Mutating an antibody Fv against a bacterial GIY-YIG nuclease family protein

The target, a GIY-YIG nuclease family protein whose residues carry no prefix, is: MDKKLRREALTEYRERKVYPGIFALHCDPAGQIWVGKAPDLATIENRMRFMLSSGSVAQPEFKSAIEAYGPDVFRFEELERLEPDLTPMARDTELKSRLAHWAEKLGARTI

The starting Fv, with heavy (H:) and light (L:) chains each numbered sequentially, is: VH: QVQLQESGAELVRPGASVKLSCKASGYSSTDSYMNWVKQRPGQGLEWIGNIDTSDGNTNYNQKFKDKATLTVDKSSNTAYIQLSSPTSEDSAVYYCTRAQKSIYYWGQGTTLTVSA VL: DIQLTQSPALMSASPGEKVTMTCSASSSSKFFYWYQQKPRSSPKPWIYLISKLASGVPARFSGSGSGTSYSLTISSMEAEDAATYYCQQLTRAIFTFGGGTKLELK

A model of the two together, with the target as the first chain:
């Protein structure tokens, strides 16, 4: 990538709107769904892929699913996009509420 | 690599309930599905069901839902299959199997013989 | 749920012959496995996730397929390959096995 194009991409990224939201990771072989909060939906899939491949997970049940089936079987899905420009407090409150909603609706475990 | 050790061969009379065991070791997580598979002499493989060792949740092949009961003891890393009211049709080898890194590892099998 | 039909049920091959056996599913599945079983032994993992060879499986074995059609191929038959081979699918923790293909040395 040309240096000018790389600089322009970085500037555009820093100025973009940040959409928080809720995402899912599906372990299809096990029929398990895991839901999580994303302060920034644009970056969350890559961060989750890194977490899956590195084994840096805290939840024992999630760690066990990765051990049984490997990281490559997990499928990412964006579930809900929240409004940008919420205050940090309002954003965190809404993310917590929507996480609980999706966990119940899908019969999912939380990350 | 996970290792699965099954209980020894069993000889039972018809109607006498029997419980077979499968102990997992080898430092894999115990929070995974343990599957049970039946094989009659000279026959193919039949999936009986499984149990999620993290919460005890089970899935059964419809054919076996009134025959088999799957349980687990997390403290000993041991899964169990209990067969109700055994008949000669239940004489078979019973295997346990579970995944590690998407490979299914199998126990050595337990031979059950149901005779009069 | 998903039913697997293996073909043929019985086949024989001479040393050096190419062997292909198939597993047909009643509906699409993405998680396919093959096992080798010899008499008085438990099934051994052979091919996992459609095409990956389990540890110790000779390179002459391969797996392929997509959708509802899957196959196991031996590029050059060896005497030790005589066994029964089972396919298995996995969908949301549920197993289904094929009926098996018995491969004999001719």
């Amino acid at each position: 990538m040309d240096k000018k194009l790389r600089r322009e991409a970085l500037t555009e990224y820093r100025e973009r709107k940040v959409y928080p939201g809720i995402f899912a990771l599906h372990c299809d072989p096990a029929g398990q769904i895991w839901v999580g909060k994303a302060p920034d939906l644009a970056t969350i899939e890559n961060r989750m892929r890194f977490m899956l491949s590195s084994g840096s997970v805290a939840q024992p049940e999630f760690k066990s699913a990765i051990e049984a089936y490997g990281p490559d079987v997990f499928r990412f899905e964006e579930l809900e996009r929240l409004e940008p420009d919420l205050t940090p407090m309002a954003r965190d409150t809404e993310l917590k509420s929507r996480l609980a909603h999706w966990a119940e609706k899908l019969g999912a475990r939380t990350i | 690599q996970v290792q699965l050790q099954e209980s020894g061969a069993e000889l039972v009379r018809p109607g006498a309930s029997v419980k077979l065991s499968c102990k997992a070791s080898g430092y894999s997580s115990t929070d995974s599905y343990m599957n049970w598979v039946k094989q009659r002499p000279g026959q193919g493989l039949e999936w009986i069901g499984n149990i999620d060792t993290s919460d005890g949740n089970t899935n059964y092949n419809q054919k076996f839902k009134d025959k088999a009961t799957l349980t687990v003891d997390k403290s000993s890393n041991t899964a169990y299959i209990q067969l109700s009211s055994p008949t000669s049709e239940d004489s078979a080898v019973y295997y346990c199997t579970r995944a590690q890194k998407s490979i299914y590892y199998w126990g050595q099998g337990t031979t059950l013989t149901v005779s009069a | 749920d998903i039913q697997l039909t293996q073909s043929p049920a019985l086949m024989s091959a001479s040393p050096g012959e190419k062997v292909t056996m198939t597993c047909s599913a009643s509906s699409s599945s993405k998680f396919f496995y093959w096992y080798q079983q010899k008499p008085r032994s438990s099934p051994k993992p052979w091919i996992y996730l459609i095409s990956k060879l389990a540890s110790g499986v000779p390179a002459r074995f391969s797996g392929s397929g997509s959708g509802t059609s899957y196959s196991l191929t031996i590029s050059s038959m060896e005497a030790e390959d005589a066994a029964t081979y089972y396919c298995q699918q996995l969908t949301r923790a549920i197993f289904t096995f094929g009926g098996g293909t018995k491969l004999e040395l001719k």

Every structure and every verdict on binding here is computed, and none is measured.

In round 1, which is predicted to bind more strongly, the starting design or a variant with H:Asp31Glu, H:Asp55Glu and L:Arg92Asp? Result: the starting design, by far, so it is the current lead. H:Asp31 only grazes the target, but H:Asp55 forms a salt bridge with Arg109, and L:Arg92 has a backbone hydrogen bond to Asp28 while resting against Gly31. The variant cannot be placed reliably, so its contacts are unknown. A new acid near Asp28 may be repelled.

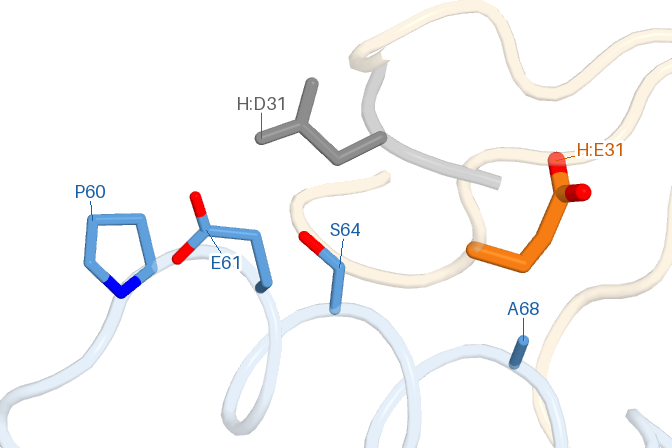
H:Asp31Glu, overlaid on the earlier pose, appears near Pro60, Glu61 and Ser64, with the old side chain gray, the new one orange and target residues blue. These views use one predicted model apiece and draw its polar contacts as dashes; the description keeps to bonds found in a majority of the models.

In round 2, do H:Tyr27Leu, H:Ser28Asp and L:Phe31Leu weaken or strengthen the predicted grip? Result: they weaken it greatly, and the lead stays. Both heavy-chain residues just brush Glu67, whereas L:Phe31 lies against Asp28, Pro29 and Val73. No dependable pose emerges, but leucine may cover that patch less well than a flat ring.

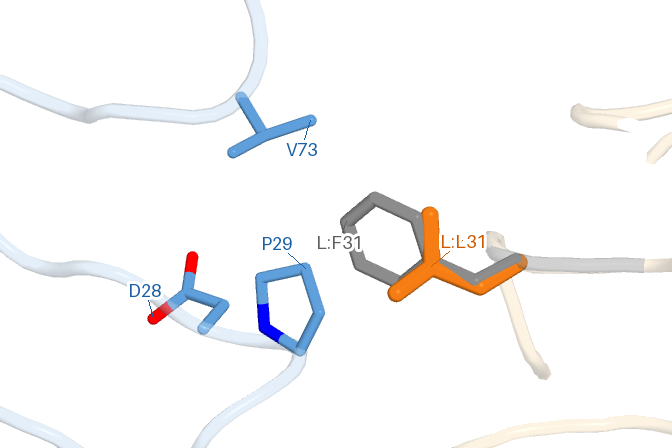
L:Phe31Leu is overlaid on the earlier pose beside Asp28, Pro29 and Val73.

How is predicted binding affected in round 3 by H:Ser28Lys, H:Ser102Trp and L:Arg92His? Result: negatively, and the lead holds. H:Ser102, in the third heavy-chain loop, hydrogen-bonds to the backbones of Ala68 and Tyr69. Tryptophan could crowd such a close approach, though with three mutations and an uncertain pose, that is only an inference.

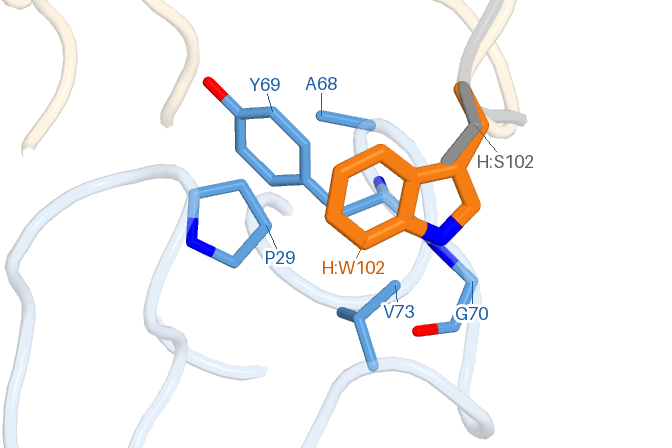
H:Ser102Trp is overlaid on the earlier pose near Ala68, Tyr69 and Val73.

Does round 4, with H:Ser28Leu, H:Asp52Glu and H:Gln100Pro, undermine what the lead does well? Result: yes, severely, in the prediction, and the set is dropped. H:Asp52 forms a second salt bridge to Arg109, which a longer acid might misalign. H:Gln100 hardly meets the target, but proline could bend the loop beside it. The model offers no trustworthy pose to check either idea.

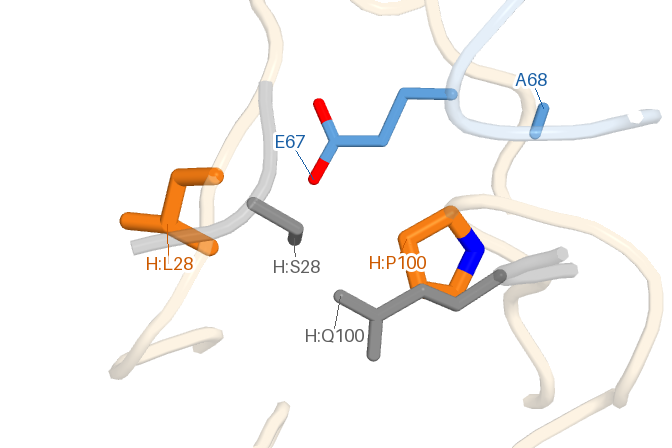
H:Gln100Pro and H:Ser28Leu are overlaid on the earlier pose with Glu67 and Ala68.

Round 5 brings H:Asp31Phe and L:Ala93Tyr: gain, loss or wash? Result: a predicted loss, leaving the lead unchanged. L:Ala93 bonds backbone to backbone with Pro29 and nestles against Ala30, while H:Asp31 skims Pro60, Glu61 and Ser64. Either aromatic ring might be too large for its site, but the variant's placement is unresolved.

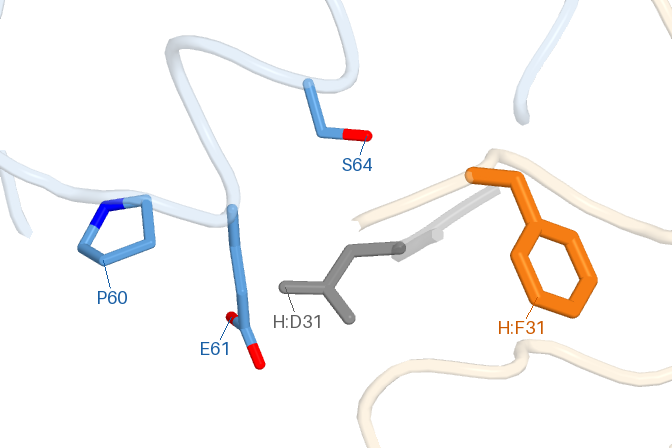
H:Asp31Phe is shown with Pro60, Glu61 and Ser64.

Consider H:Asp31Glu with L:Arg92Leu in round 6. Does the pair raise, lower or preserve predicted binding? Result: it lowers it sharply and is discarded. Leucine could in principle keep the backbone bond to Asp28, but it gives up a positive charge near that acid. With no firm pose, and H:Asp31Glu present again, neither mutation can be singled out.

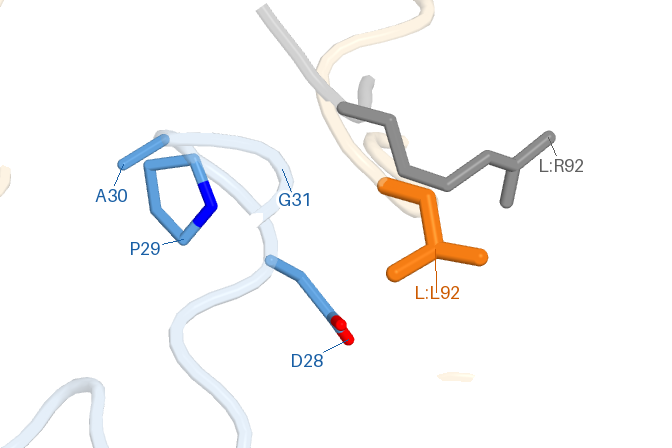
L:Arg92Leu is shown with Asp28, Pro29, Ala30 and Gly31.

For round 7, rank H:Gln100Pro plus L:Ala93Val against the current lead: which is expected to bind more strongly? Result: the lead, by a wide margin. The variant finds no convincing position. Valine branches right beside the backbone and may fit poorly where alanine meets Pro29 and Ala30, while proline could disturb the neighboring bonds from H:Lys101 to Glu67 and Ala68.

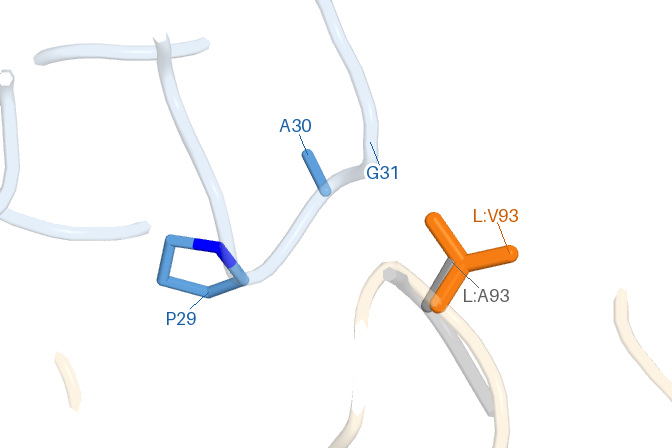
L:Ala93Val is overlaid on the earlier pose beside Pro29, Ala30 and Gly31.

Would round 8's H:Ser28Asp, H:Ser29Gly and H:Ser102Arg tighten or loosen the modelled grip? Result: they loosen it considerably, so the lead remains. H:Ser29 hydrogen-bonds to Ser64 and, through backbone, to Glu67. Glycine removes its hydroxyl, aspartate adds an acid near Glu67, and arginine brings bulk near Tyr69. All are plausible costs, but the pose is too uncertain to tell.

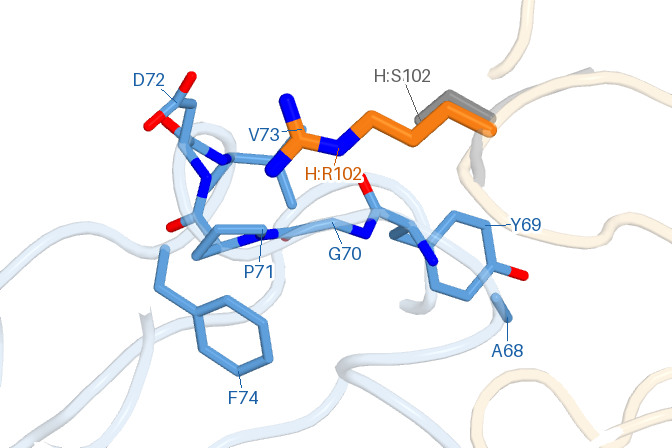
H:Ser102Arg is overlaid on the earlier pose along the stretch from Ala68 to Phe74.

What happens to predicted binding in round 9, with H:Ser29Asn, H:Asp31Glu and H:Ser102Ile? Result: it falls steeply, and nothing is kept. Two hydrogen-bonding serines change together, and no reliable pose follows. Isoleucine has no polar side-chain group to offer the backbone of Tyr69, which may matter, although the other mutations cloud the issue.

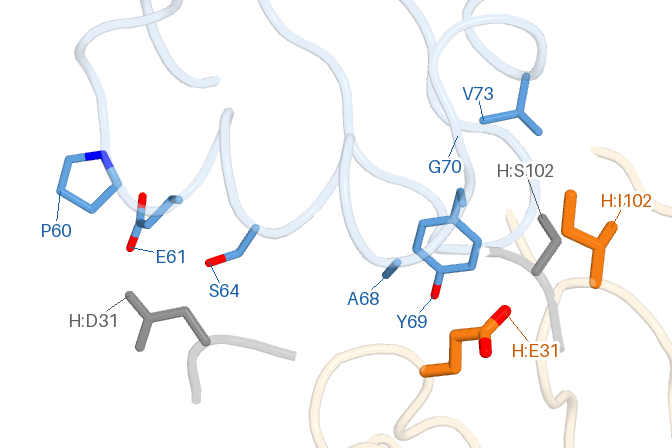
H:Ser102Ile and H:Asp31Glu are shown with Glu61, Ser64, Ala68 and Tyr69.

Do H:Asp55Ala and L:Phe31Glu, in round 10, undercut the lead's strengths? Result: yes, predicted binding declines, and the lead stands. Alanine cannot form the salt bridge to Arg109, and glutamate puts a charge where a ring covered Pro29 and Val73, close to acidic Asp28. Either could be responsible, since the new interface is undetermined.

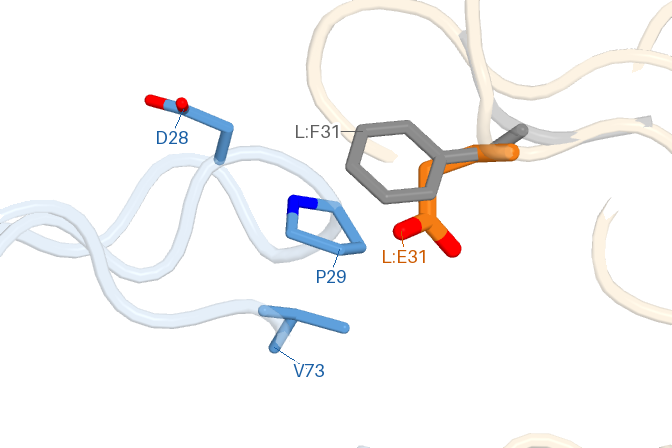
L:Phe31Glu is overlaid on the earlier pose beside Asp28, Pro29 and Val73.

Are H:Ser28Thr, H:Asp52Leu and H:Ser102Tyr a gain, a loss or a wash in round 11? Result: a large predicted loss, so all are dropped. Leucine removes a charged partner of Arg109, and tyrosine is another big replacement for the serine beside Ala68 and Tyr69. Crowding there is again conceivable, though the model settles on no clear arrangement.

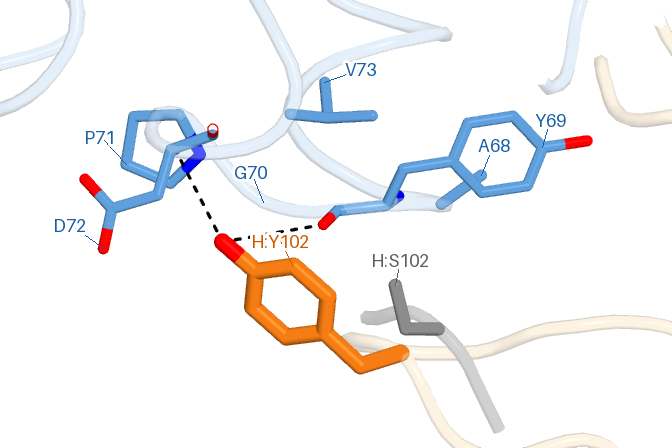
H:Ser102Tyr is shown along the stretch from Ala68 to Val73.

Take H:Lys101Tyr, L:Phe31Trp and L:Ala93Pro for round 12. Is computed binding raised, lowered or preserved? Result: heavily lowered, and the lead continues. H:Lys101 and L:Ala93 both hold the target through backbone bonds. Proline lacks an amide hydrogen and restricts backbone shape, and tryptophan may overfill the site on Pro29, but no credible pose is available to test this.

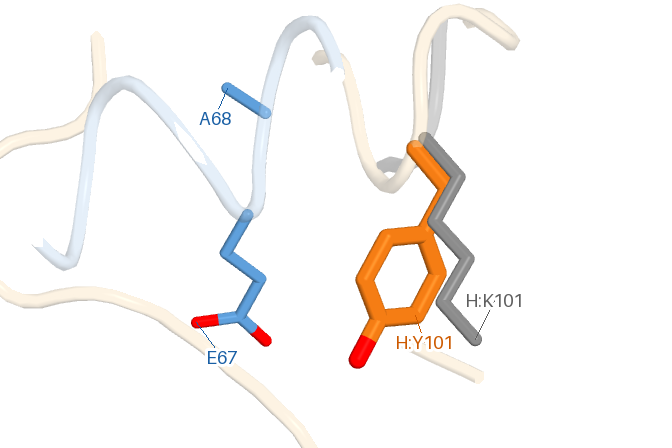
H:Lys101Tyr is overlaid on the earlier pose with Glu67 and Ala68.

In round 13, which should bind more strongly, the lead or a variant with H:Asp31Arg, H:Ser54Leu and H:Asp55Gly? Result: the lead is predicted to, and it stays. H:Ser54 lightly touches Glu61 and Arg109, polar company for a leucine, and glycine forfeits the salt bridge from H:Asp55. Arginine might pair with Glu61, but the doubtful pose gives no evidence of that.

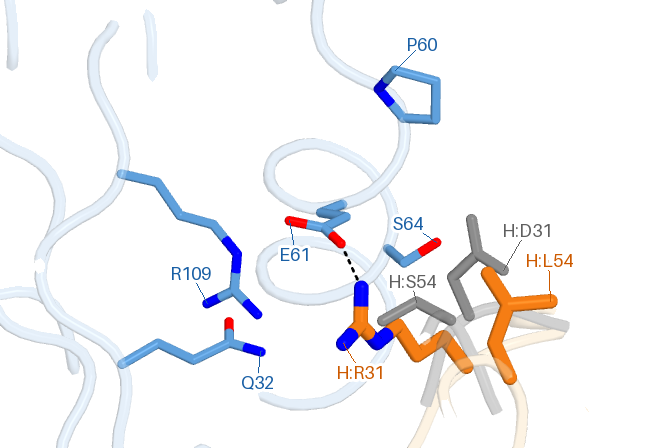
H:Asp31Arg and H:Ser54Leu are shown with Pro60, Glu61, Ser64 and Arg109.

Do round 14's L:Phe31Tyr and L:Ala93Gly strengthen or weaken the expected hold? Result: they weaken it drastically and are set aside. One adds a hydroxyl to the ring on Pro29 and Val73, and the other removes the methyl against Ala30. The variant has no reliable pose, and the old contacts do not explain so large an effect.

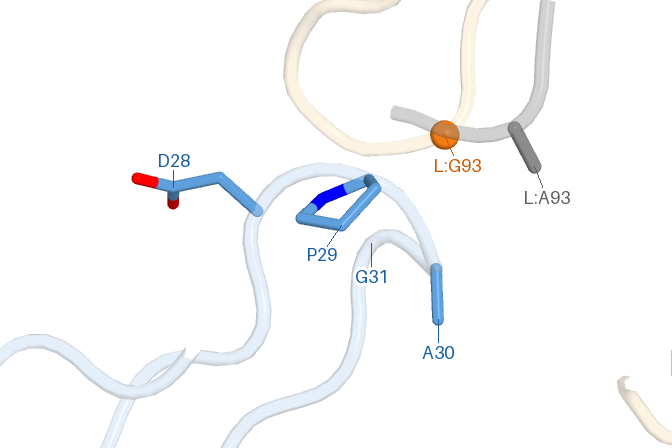
L:Ala93Gly is shown with Asp28, Pro29, Ala30 and Gly31.

How does predicted binding respond to H:Ala99Pro and L:Ala54Val in round 15? Result: positively, and this variant becomes the current lead. H:Ala99 rested on Ala68 alone, while proline also reaches Tyr69, plausibly because its compact nonpolar ring suits both. Neither alanine nor valine at L:54 makes a steady contact.

The pose also shifts. H:Tyr33 now lies against Ser64 and Ala65 and hydrogen-bonds to the backbone of Ala65. In exchange, H:Ser29 loses its bond to Ser64, H:Ser102 loses its bond to Tyr69, and L:Phe31 leaves Asp28. Proline is the tempting explanation, but neither mutation is tested alone.

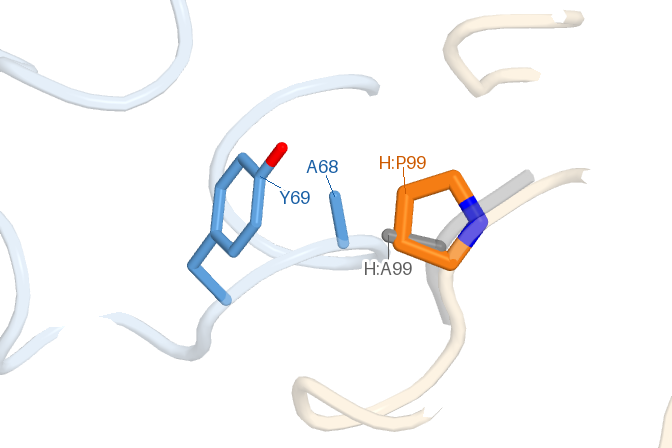
H:Ala99Pro is shown with Ala68 and Tyr69.

Does round 16, with H:Ser102Asn, H:Tyr104Pro and L:Thr91His, undermine the new lead? Result: no, it is predicted to build on it, and all three mutations carry forward. H:Asn102 keeps the backbone bond to Ala68, restores the bond to the backbone of Tyr69 and also leans against that residue. A modest polar side chain may fit where the larger or greasier ones did not, though those were tried in the starting design.

H:Pro104 gives up the hydrogen bond that H:Tyr104 made to Tyr69, and L:His91 just grazes Asp28, where threonine had no steady contact. Elsewhere, H:Ser29 gains packing on Glu67 and H:Asp31 on Ser64. The credit belongs to the whole set.

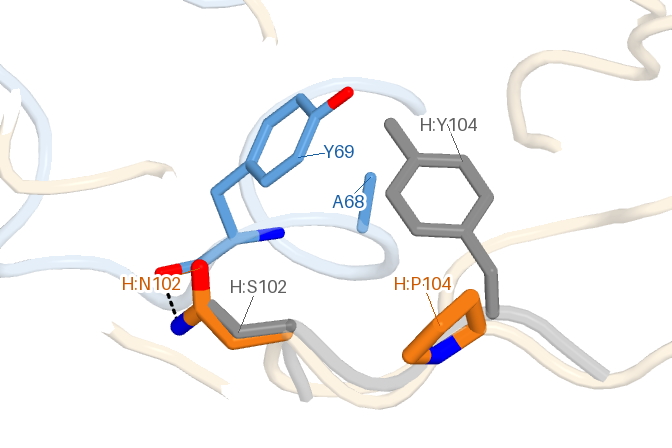
H:Ser102Asn and H:Tyr104Pro are shown with Ala68 and Tyr69.

For round 17, are H:Asn57Ser, L:Ser29Asn and L:Ala93Gly a gain, a loss or a wash? Result: a predicted wash, so the lead is retained. H:Ser57 hydrogen-bonds to Arg109, which asparagine only brushed, and L:29 has no steady contact either way. L:Gly93 keeps the backbone bond to Pro29 but loses the packing on Ala30. These effects may cancel. Glycine is tolerated here, so round 14 may reflect L:Phe31Tyr or the different background.

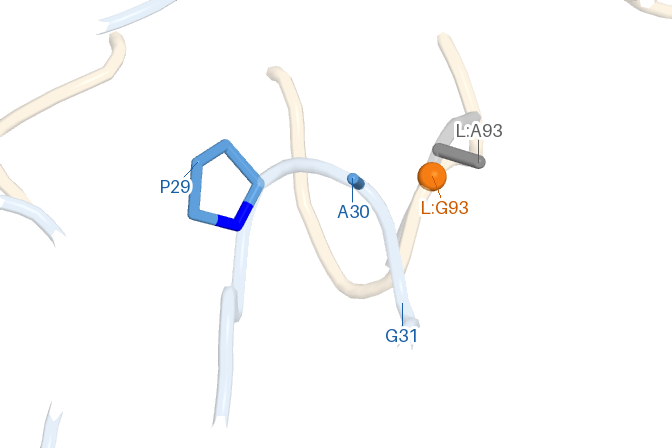
L:Ala93Gly is shown with Pro29, Ala30 and Gly31.

Consider H:Ser32Tyr and L:Leu90Phe in round 18. Do they raise, lower or preserve modelled binding? Result: they lower it greatly and are not adopted. H:Ser32 sits at the margin of Ser64, Glu67 and Ala68, and L:Leu90 fits against both Pro29 and Tyr69. Either ring could push the partners apart, although the variant yields no secure pose.

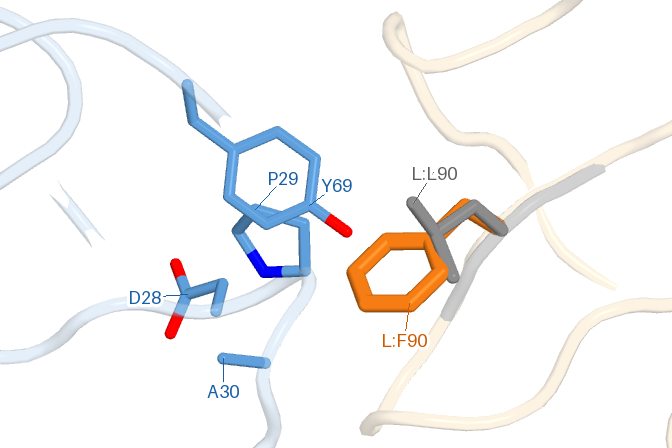
L:Leu90Phe is overlaid on the earlier pose beside Pro29 and Tyr69.

The best design overall comes from round 16 and carries H:Ala99Pro, H:Ser102Asn, H:Tyr104Pro, L:Ala54Val and L:Thr91His. It is predicted to bind far better than the start, with an interface modelled at moderate confidence.

Its sequence is: VH: QVQLQESGAELVRPGASVKLSCKASGYSSTDSYMNWVKQRPGQGLEWIGNIDTSDGNTNYNQKFKDKATLTVDKSSNTAYIQLSSPTSEDSAVYYCTRPQKNIPYWGQGTTLTVSA VL: DIQLTQSPALMSASPGEKVTMTCSASSSSKFFYWYQQKPRSSPKPWIYLISKLVSGVPARFSGSGSGTSYSLTISSMEAEDAATYYCQQLHRAIFTFGGGTKLELK

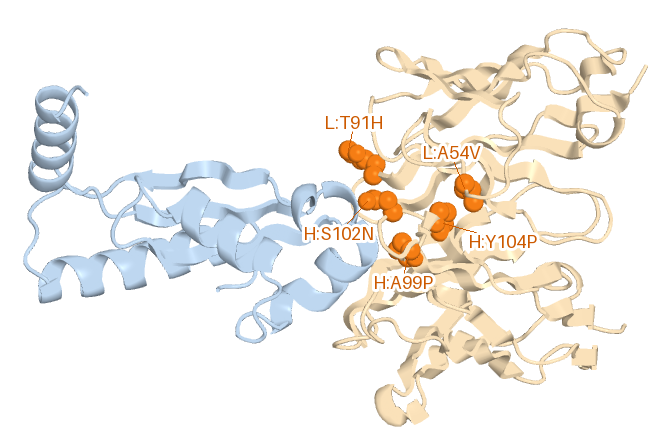
The final complex shows the target in pale blue, the binder in pale orange and the side chains that differ from the start as orange spheres.

What, then, does this target want? Along the helix from Lys63 to Tyr69, the predictions favor a close fit with backbone pairing. H:Lys101 bonds to the backbones of Glu67 and Ala68, and a modest polar residue, H:Asn102, bonds to those of Ala68 and Tyr69. Compact H:Pro99 covers Ala68 and Tyr69, while aromatic H:Tyr33 spans Ala30, Ser64, Ala65, Ala68 and Tyr69.

Around Pro29, they favor nonpolar side chains of the original size: L:Phe31 on Pro29 and Val73, L:Leu90 on Pro29 and Tyr69, and a small residue at L:93. That residue and L:Arg92 supply backbone bonds to Pro29 and Asp28, respectively. The polar contacts call for acids at H:31 and H:55, facing Lys63 and Arg109, and hydrogen-bonding groups at H:52 and H:54 for Ser64 and at H:100 for Glu67.

The predictions disfavor variants with bulky or greasy residues at H:102, larger residues at L:93, proline at H:100, or replacements for L:Phe31, L:Arg92 and the aspartates at H:31, H:52 and H:55. Every such mutation comes with others and without a reliable pose, so these are cautions about combinations more than rules for single positions.